Target, the flagellar assembly factor FliW from the Cyanobacteriota/Melainabacteria group: MTTITGVPALQPITRELTFVEQGLLGFEALLRYELTVYDPETPFYWLRSLEDEQVAFVVMEPIWLLEDYDFELSEDDARLMAVTAPQDVFVLLLCTVPEEPLDMTANLLGPLVFNRHNNLGRQLILDRQRYPLRYPLFQPQDPETESPTSAAVSEPGAAS

Starting design, an 86-residue minibinder: NIEYLLYKMKEAFEEFKAALKKSGGGGDKKERRRLLRAFLRKLESLIIDYRKKNDDDDDDENEELVIRLLFVLLAGVPYVYYRRLQ

A model of the two together, with the target as the first chain:
């Protein structure tokens, strides 16, 4: 007789990510993070500092928000991250939960870009005219929110 | 009353995950965005309805619980770290 007890929840899939040279804006001294995917079917991941246990962020991939999310990686950043082709990268967006939880936003202006082969990354600052700092997650039904409207309607879904 | 809200939010999250699996998990990106938006609208509706029934200006502890549950539902993480998401 064999009783199986305490069937564990799926173990989270984790990956160590390292920022090169400096960490996130406002947390520049913290370079090493653990990215945890507790459920691969959900849009959100947990990015936790390995150097300060009180620092953690909710992150998500831009594919959940926009059909296309285009940016340039500078030659310096590409060199620091050892990126040689666009398919080498993956992107995470910081989510901010302010005092009012329904005002939760994703940072499309400052994406976290990582080389998927070595897990080295940088936070970039994109064009404010294309991508807002605070893209709302709780929105009314808007048929044309392909890109955020902090400055201008951007490619890819809109040619106007 | 807060306990009912948290139960309904958890229920909505499980329905969202089931719908994602039904659509192939890694399937159509447009469908994934549609499902997430529907889930977020459901959460918003639940929170608004809760607030209407609990018209009380000093429910900061309840608001913090809603934020904690959002993090648990969205990322499955211990609540102690949610304060660093600002």
């Amino acid at each position: 007789m064999t009783t199986i007890t305490g069937v564990p929840a799926l173990q989270p899939i984790t990956r160590e990510l390292t920022f090169v040279e400096q960490g996130l804006l406002g947390f520049e001294a913290l370079l090493r993070y653990e990215l945890t995917v507790y459920d691969p079917e959900t849009p959100f991941y947990w990015l936790r500092s390995l150097e300060d246990e009180q620092v953690a962020f909710v992150v998500m991939e831009p594919i959940w928000l926009l059909e296309d999310y285009d940016f340039e990686l500078s030659e310096d950043d590409a060199r620091l991250m050892a990126v040689t082709a666009p398919q080498d990268v993956f992107v995470l967006l910081l989510c901010t939960v302010p005092e009012e939880p329904l005002d939760m936003t994703a940072n499309l202006l400052g994406p976290l870009v990582f080389n998927r082969h070595n897990n080295l990354g940088r936070q970039l600052i994109l064009d404010r005219q294309r991508y807002p700092l605070r893209y709302p997650l709780f929105q009314p039904q808007d048929p044309e929110t392909e890109s955020p409207t902090s400055a201008a309607v951007s490619e890819p879904g809109a040619a106007s | 009353n807060i306990e009912y809200l948290l139960y309904k939010m958890k229920e909505a999250f499980e329905e969202f995950k089931a719908a994602l699996k039904k659509s192939g998990g890694g399937g159509d990106k447009k469908e994934r965005r549609r499902l997430l938006r529907a889930f977020l609208r459901k959460l918003e509706s639940l929170i608004i309805d809760y607030r209407k029934k609990n018209d009380d200006d000093d429910d900061d502890e309840n608001e913090e619980l809603v934020i904690r549950l959002l993090f648990v539902l969205l990322a499955g993480v211990p609540y102690v770290y949610y304060r660093r998401l600002q």

The site combined FliW's strand residues Trp46 and Val58, its helical Trp64, and loops carrying Pro43, Phe44, Leu102, Phe138 and several acidic side chains. The binder met it with three helices and a tail. Every structure and binding effect described here was predicted by computation, not measured. Each trial was compared with the reference, the best design up to that point.

## Trial 1: positions 13 and 74

Mutating phenylalanine 13 to aspartate and leucine 74 to tyrosine gave a far poorer predicted binder. Phe13 had rested on the target's Thr42, and Leu74 on its Phe44 and Met104. The variant could not be placed reliably. Either the new charge or the bulkier ring may have spoiled a nonpolar contact.

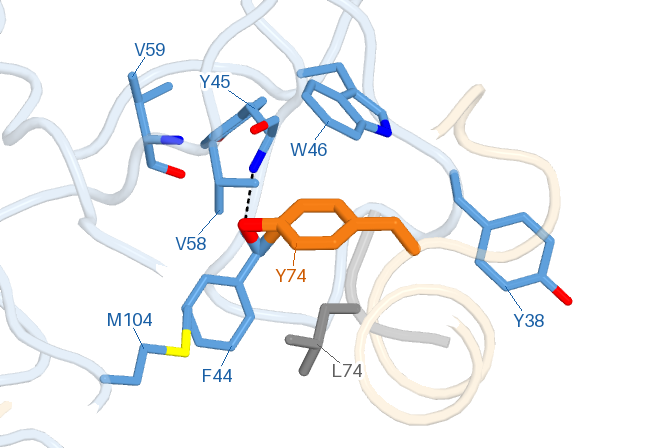
Leucine 74 to tyrosine near the target's Phe44, Trp46 and Met104, with the old side chain gray, the new one orange and target residues blue. Here and below, any dashes link polar atoms that lie close in one sampled model; only those that persist from model to model count as bonds in the text.

## Trial 2: positions 36 and 75

With leucine 36 to isoleucine and alanine 75 to asparagine, predicted affinity decreased sharply. Leu36 had touched the target's Pro43 and Trp64, and Ala75 its Trp46. No dependable pose emerged, though both replacements generally suit helices less well than the originals.

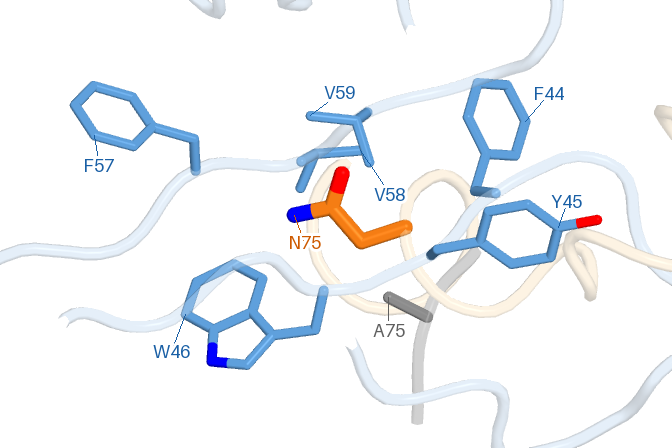
Alanine 75 to asparagine, overlaid on the earlier pose near the target's Phe44, Trp46 and Val58.

## Trial 3: positions 78 and 82

Changing proline 78 to glutamine and tyrosine 82 to phenylalanine reduced predicted binding. The original tail residues had only grazed the target's Tyr38 and Trp46, respectively. The variant's placement was uncertain, and such faint contacts did not explain the loss.

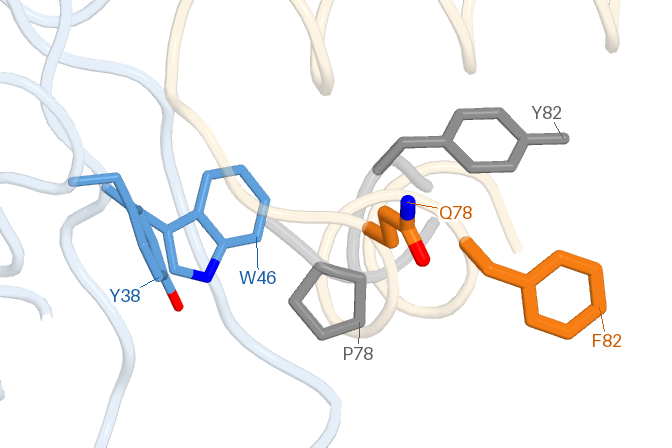
Proline 78 to glutamine and tyrosine 82 to phenylalanine, overlaid on the earlier pose beside the target's Tyr38 and Trp46.

## Trial 4: position 44

Glutamate 44 to arginine increased predicted affinity and became the reference. Arg44 kept the contacts with the target's Leu102 and Phe138 and also reached Pro140, while the binder's Arg37 gained a salt bridge to the target's Asp142. Longer reach and a positive charge probably suited this nonpolar patch with acidic surroundings.

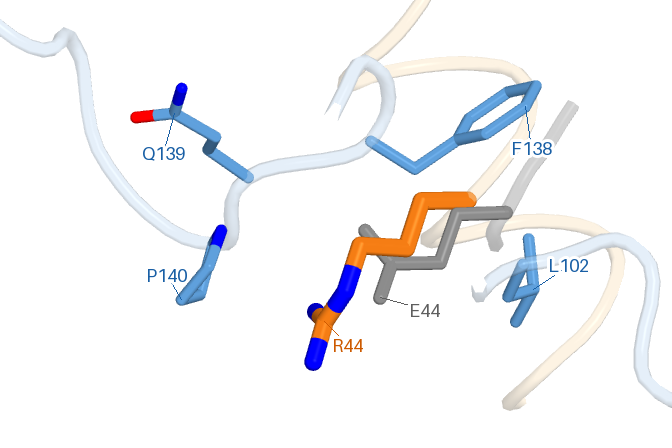
Glutamate 44 to arginine beside the target's Leu102, Phe138 and Pro140.

## Trial 5: positions 44 and 85

The combination of arginine 44 to alanine and leucine 85 to glutamine ranked lower. Ala44 still met the target's Leu102 but lost Phe138 and Pro140, consistent with length mattering here. Gln85 merely brushed the target's Glu53 to Ala56, where leucine had sat against Ala56, so either mutation could have contributed.

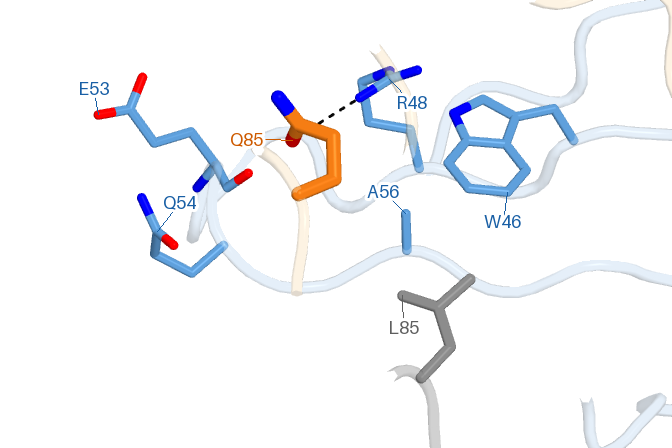
Leucine 85 to glutamine near the target's Glu53, Gln54 and Ala56, with the old binder overlaid on the new pose.

## Trial 6: positions 36 and 85

Leucine 36 to glutamate with leucine 85 to tyrosine left predicted affinity much lower. The complex could not be modelled with confidence. Burying a carboxylate against the target's Pro43 and Trp64 would plausibly be costly, but tyrosine might also have crowded its Ala56.

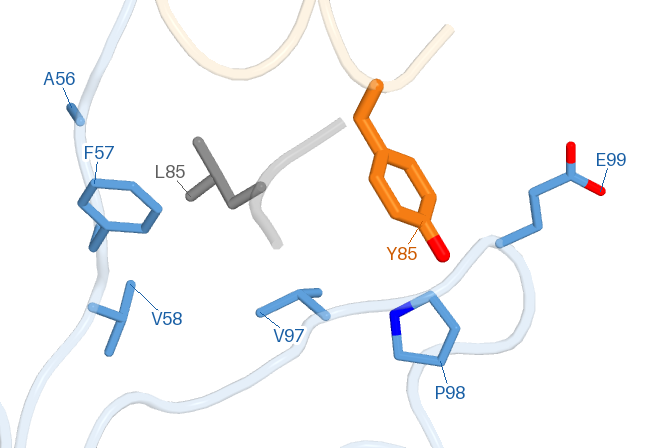
Leucine 85 to tyrosine, overlaid on the earlier pose near the target's Ala56, Phe57 and Val58.

## Trial 7: positions 77 and 85

Valine 77 to arginine and leucine 85 to alanine together made a better predicted binder, and both were carried forward. Like valine, Arg77 lay against the target's Tyr38 and Trp46, but it added a hydrogen bond to Tyr38. That may have outweighed repulsion from the target's nearby Arg48. Ala85 gave up the Ala56 contact and only skimmed the target, so a large side chain seemed unnecessary there.

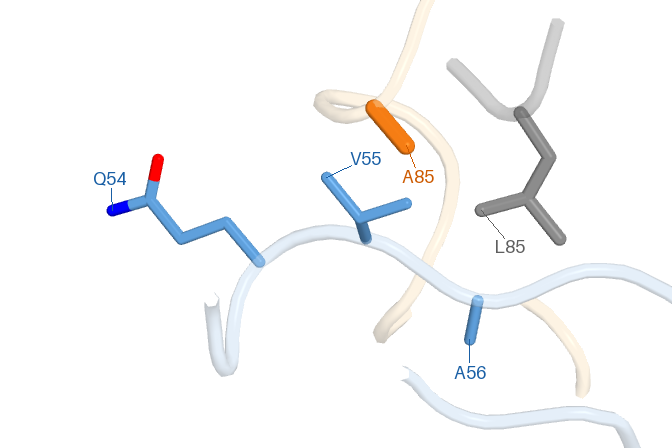
Leucine 85 to alanine near the target's Gln54, Val55 and Ala56, with the old binder overlaid on the new pose.

## Trial 8: positions 41 and 74

Predicted binding was reduced by arginine 41 to isoleucine plus leucine 74 to valine. Ile41 kept the target's Pro140 but no longer reached Gln141, and the binder's Arg44 lost Pro140. Val74 preserved both the side-chain contact and the backbone hydrogen bond with the target's Phe44. The contacts thus hinted at position 41, although it was not tested alone.

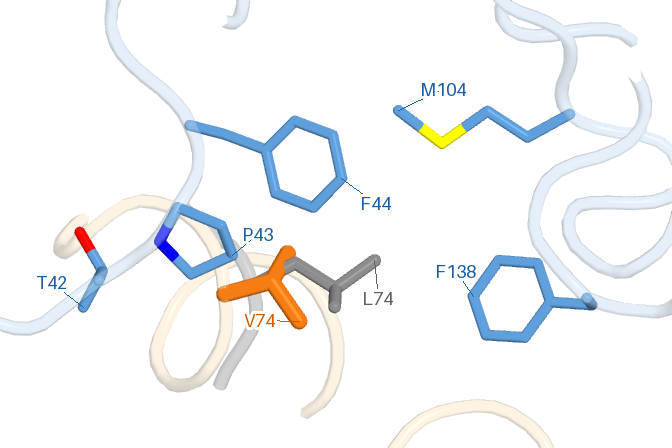
Leucine 74 to valine beside the target's Pro43, Phe44 and Met104.

## Trial 9: positions 51 and 82

After arginine 51 to tyrosine and tyrosine 82 to arginine, the design ranked far lower. Arg51 had formed a salt bridge with the target's Glu100. In this reference, Tyr82 had contacted the target's Trp46, Arg48 and Ala56, hydrogen bonding to Arg48. Neither replacement held a lasting contact. Tyrosine could not supply the charge at 51, and Arg82 may have been repelled by the target's Arg48.

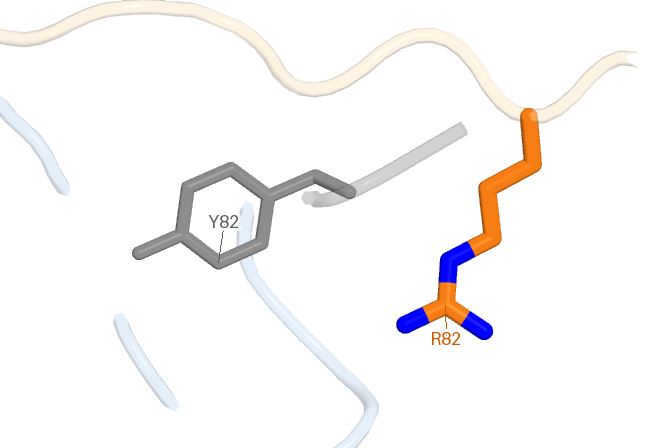
Tyrosine 82 to arginine, with the old binder overlaid on the new pose and no target residue near enough to draw.

## Trial 10: positions 32 and 75

Arginine 32 to lysine with alanine 75 to leucine left predicted binding essentially unchanged, so the reference stayed. Lys32 retained the target's Trp64, and Leu75 added its Val58 to Phe44 and Trp46. Losses elsewhere may have offset this, including the salt bridge from the binder's Arg33 to the target's Glu67.

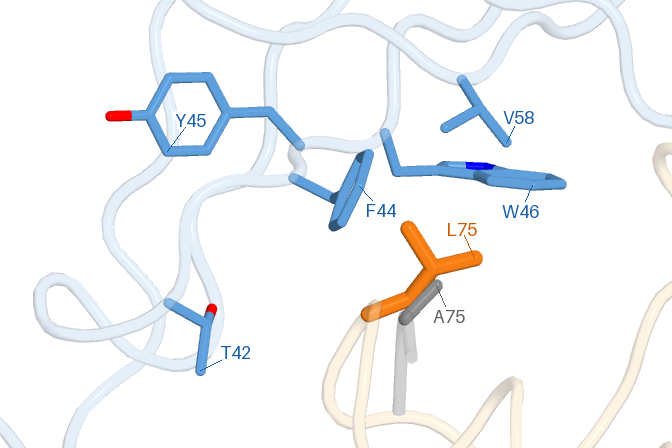
Alanine 75 to leucine near the target's Phe44, Trp46 and Val58.

## Trial 11: positions 16 and 40

Phenylalanine 16 to valine and leucine 40 to valine produced a much poorer predicted binder. Phe16 had leaned on the target's Trp64, and Leu40 on its Leu137 and Phe138. No trustworthy pose was found, but the shorter side chains may have left these hydrophobic surfaces poorly covered.

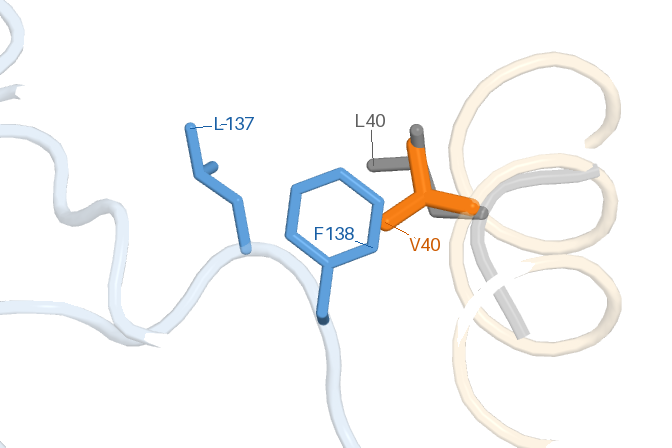
Leucine 40 to valine, overlaid on the earlier pose beside the target's Leu137 and Phe138.

## Trial 12: positions 36 and 63

With leucine 36 to phenylalanine and glutamate 63 to asparagine, predicted affinity was higher, and the pair entered the reference. Phe36 kept the target's Pro43 and Trp64 and extended to Met60. Glu63 had made no stable contact, whereas Asn63 touched the target's Pro101 and hydrogen bonded to its Glu99 backbone. Fuller hydrophobic coverage and removing a negative charge near an acidic loop could each have helped.

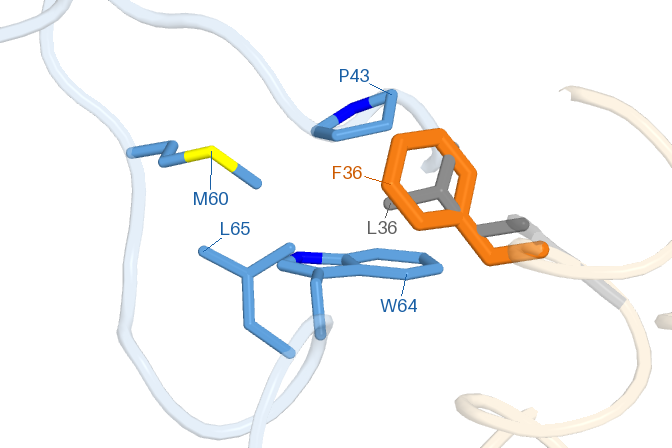
Leucine 36 to phenylalanine among the target's Pro43, Met60, Trp64 and Leu65.

## Trial 13: positions 75 and 84

Alanine 75 to serine plus arginine 84 to glutamate ranked about level and was not kept. Ala75 had only light contacts in this reference, while Ser75 met the target's Phe44 and hydrogen bonded to its Trp46. Glu84 lost arginine's hydrogen bond to the target's Val97 backbone, so the effects may have cancelled.

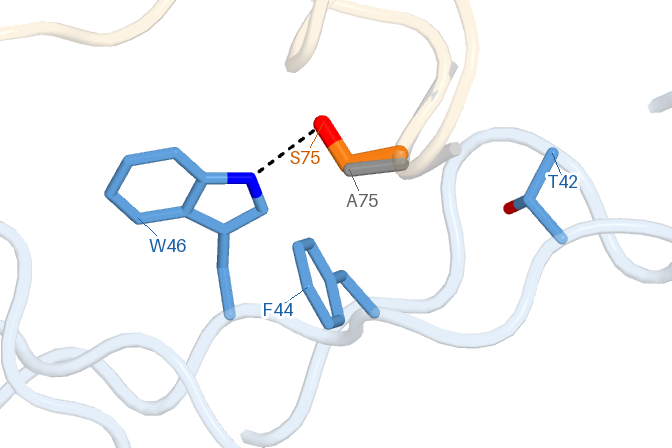
Alanine 75 to serine near the target's Thr42, Phe44 and Trp46.

## Trial 14: positions 73 and 83

Predicted affinity decreased with leucine 73 to tyrosine and arginine 83 to alanine. Position 73 just grazed the target's Thr42 either way. Arg83 had contacted the target's Phe27 and Val55 and formed a salt bridge with Asp52. Ala83 lost these and met Phe57, while its backbone hydrogen bond moved from the target's Gln54 to Ala56. The missing salt bridge was one plausible cost.

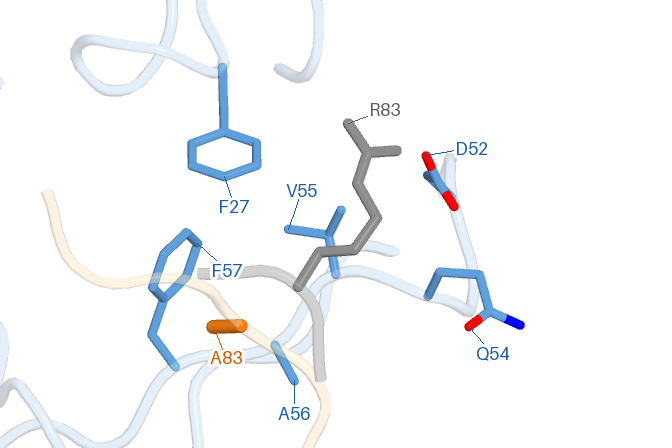
Arginine 83 to alanine near the target's Phe27, Asp52, Gln54 and Phe57.

## Trial 15: positions 67 and 73

Isoleucine 67 to leucine with leucine 73 to valine improved predicted binding and became the reference. Leu67 touched the target's Val97 and Pro101 as isoleucine had, and Val73 remained marginal at its Thr42. These unchanged contacts did not explain the gain.

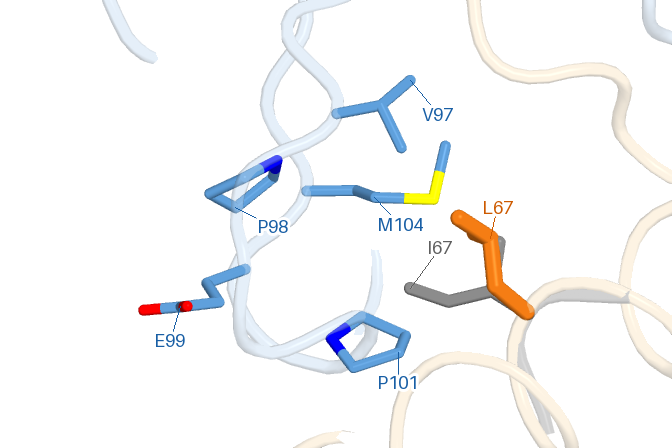
Isoleucine 67 to leucine beside the target's Val97, Pro101 and Met104.

## Trial 16: position 32

Arginine 32 to lysine, this time alone, ranked lower. Arg32 had touched the target's Ile63 and Trp64 and hydrogen bonded to the Ile63 backbone. Lys32 kept only Trp64, and the binder's Lys29 lost its salt bridge to the target's Asp68. Arginine had lacked that hydrogen bond going into trial 10, perhaps explaining why the same mutation was tolerated there.

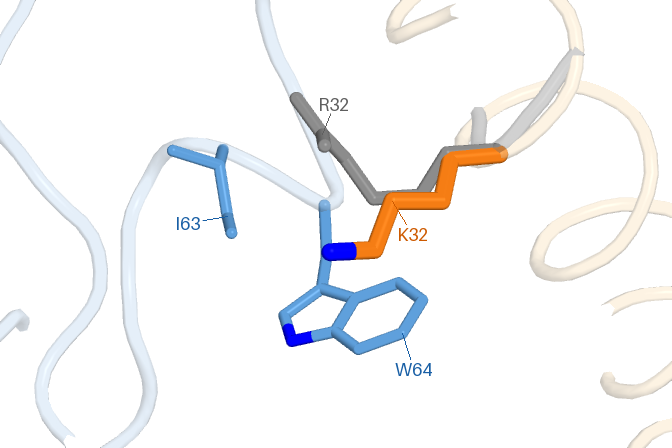
Arginine 32 to lysine near the target's Ile63 and Trp64, with the old binder overlaid on the new pose.

## What the predictions favor

The best design came from trial 15, retained the mutations from trials 4, 7 and 12, and ranked far higher than the start, with a confidently modelled interface: NIEYLLYKMKEAFEEFKAALKKSGGGGDKKERRRLFRAFLRKLRSLIIDYRKKNDDDDDDENNELVLRLLFVVLAGRPYVYYRRAQ

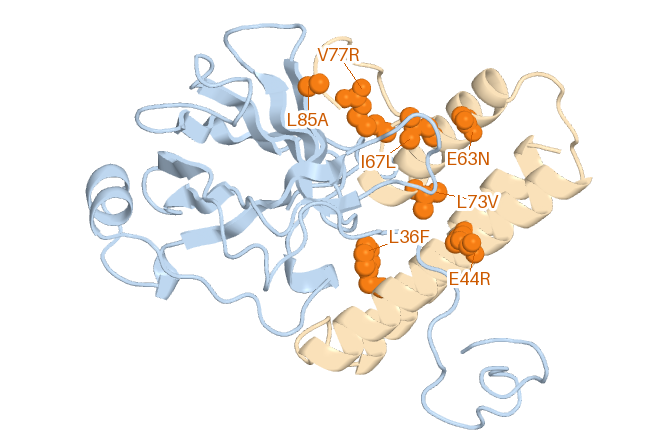
The final complex, with the target pale blue, the binder pale orange and side chains differing from the start as orange spheres.

The predictions favored a hydrophobic center with substantial side chains. The binder's Phe16 and Phe36 covered the target's Trp64, Leu40 met its Leu137 and Phe138, Leu67 its Val97 and Pro101, and Phe71 and Leu74 its Phe44. Binder position 75 tolerated leucine or serine.

Around that center, they favored arginine at binder position 44 against the target's Phe138 and Pro140, and at 32 by its Ile63 backbone, the two preferences isolated by single mutations. Paired mutations also supported keeping the binder's Arg51 opposite the target's Glu100, Asn63 beside its Glu99, Arg77 on its Tyr38 and Tyr82 on its Trp46.

The changes to avoid, on the less certain evidence of pairs, were acidic residues at hydrophobic binder positions 13 and 36, smaller or beta-branched replacements at 16, 36, 40 and 74, tyrosine at 74, and loss of arginine at 41, 51 or 83.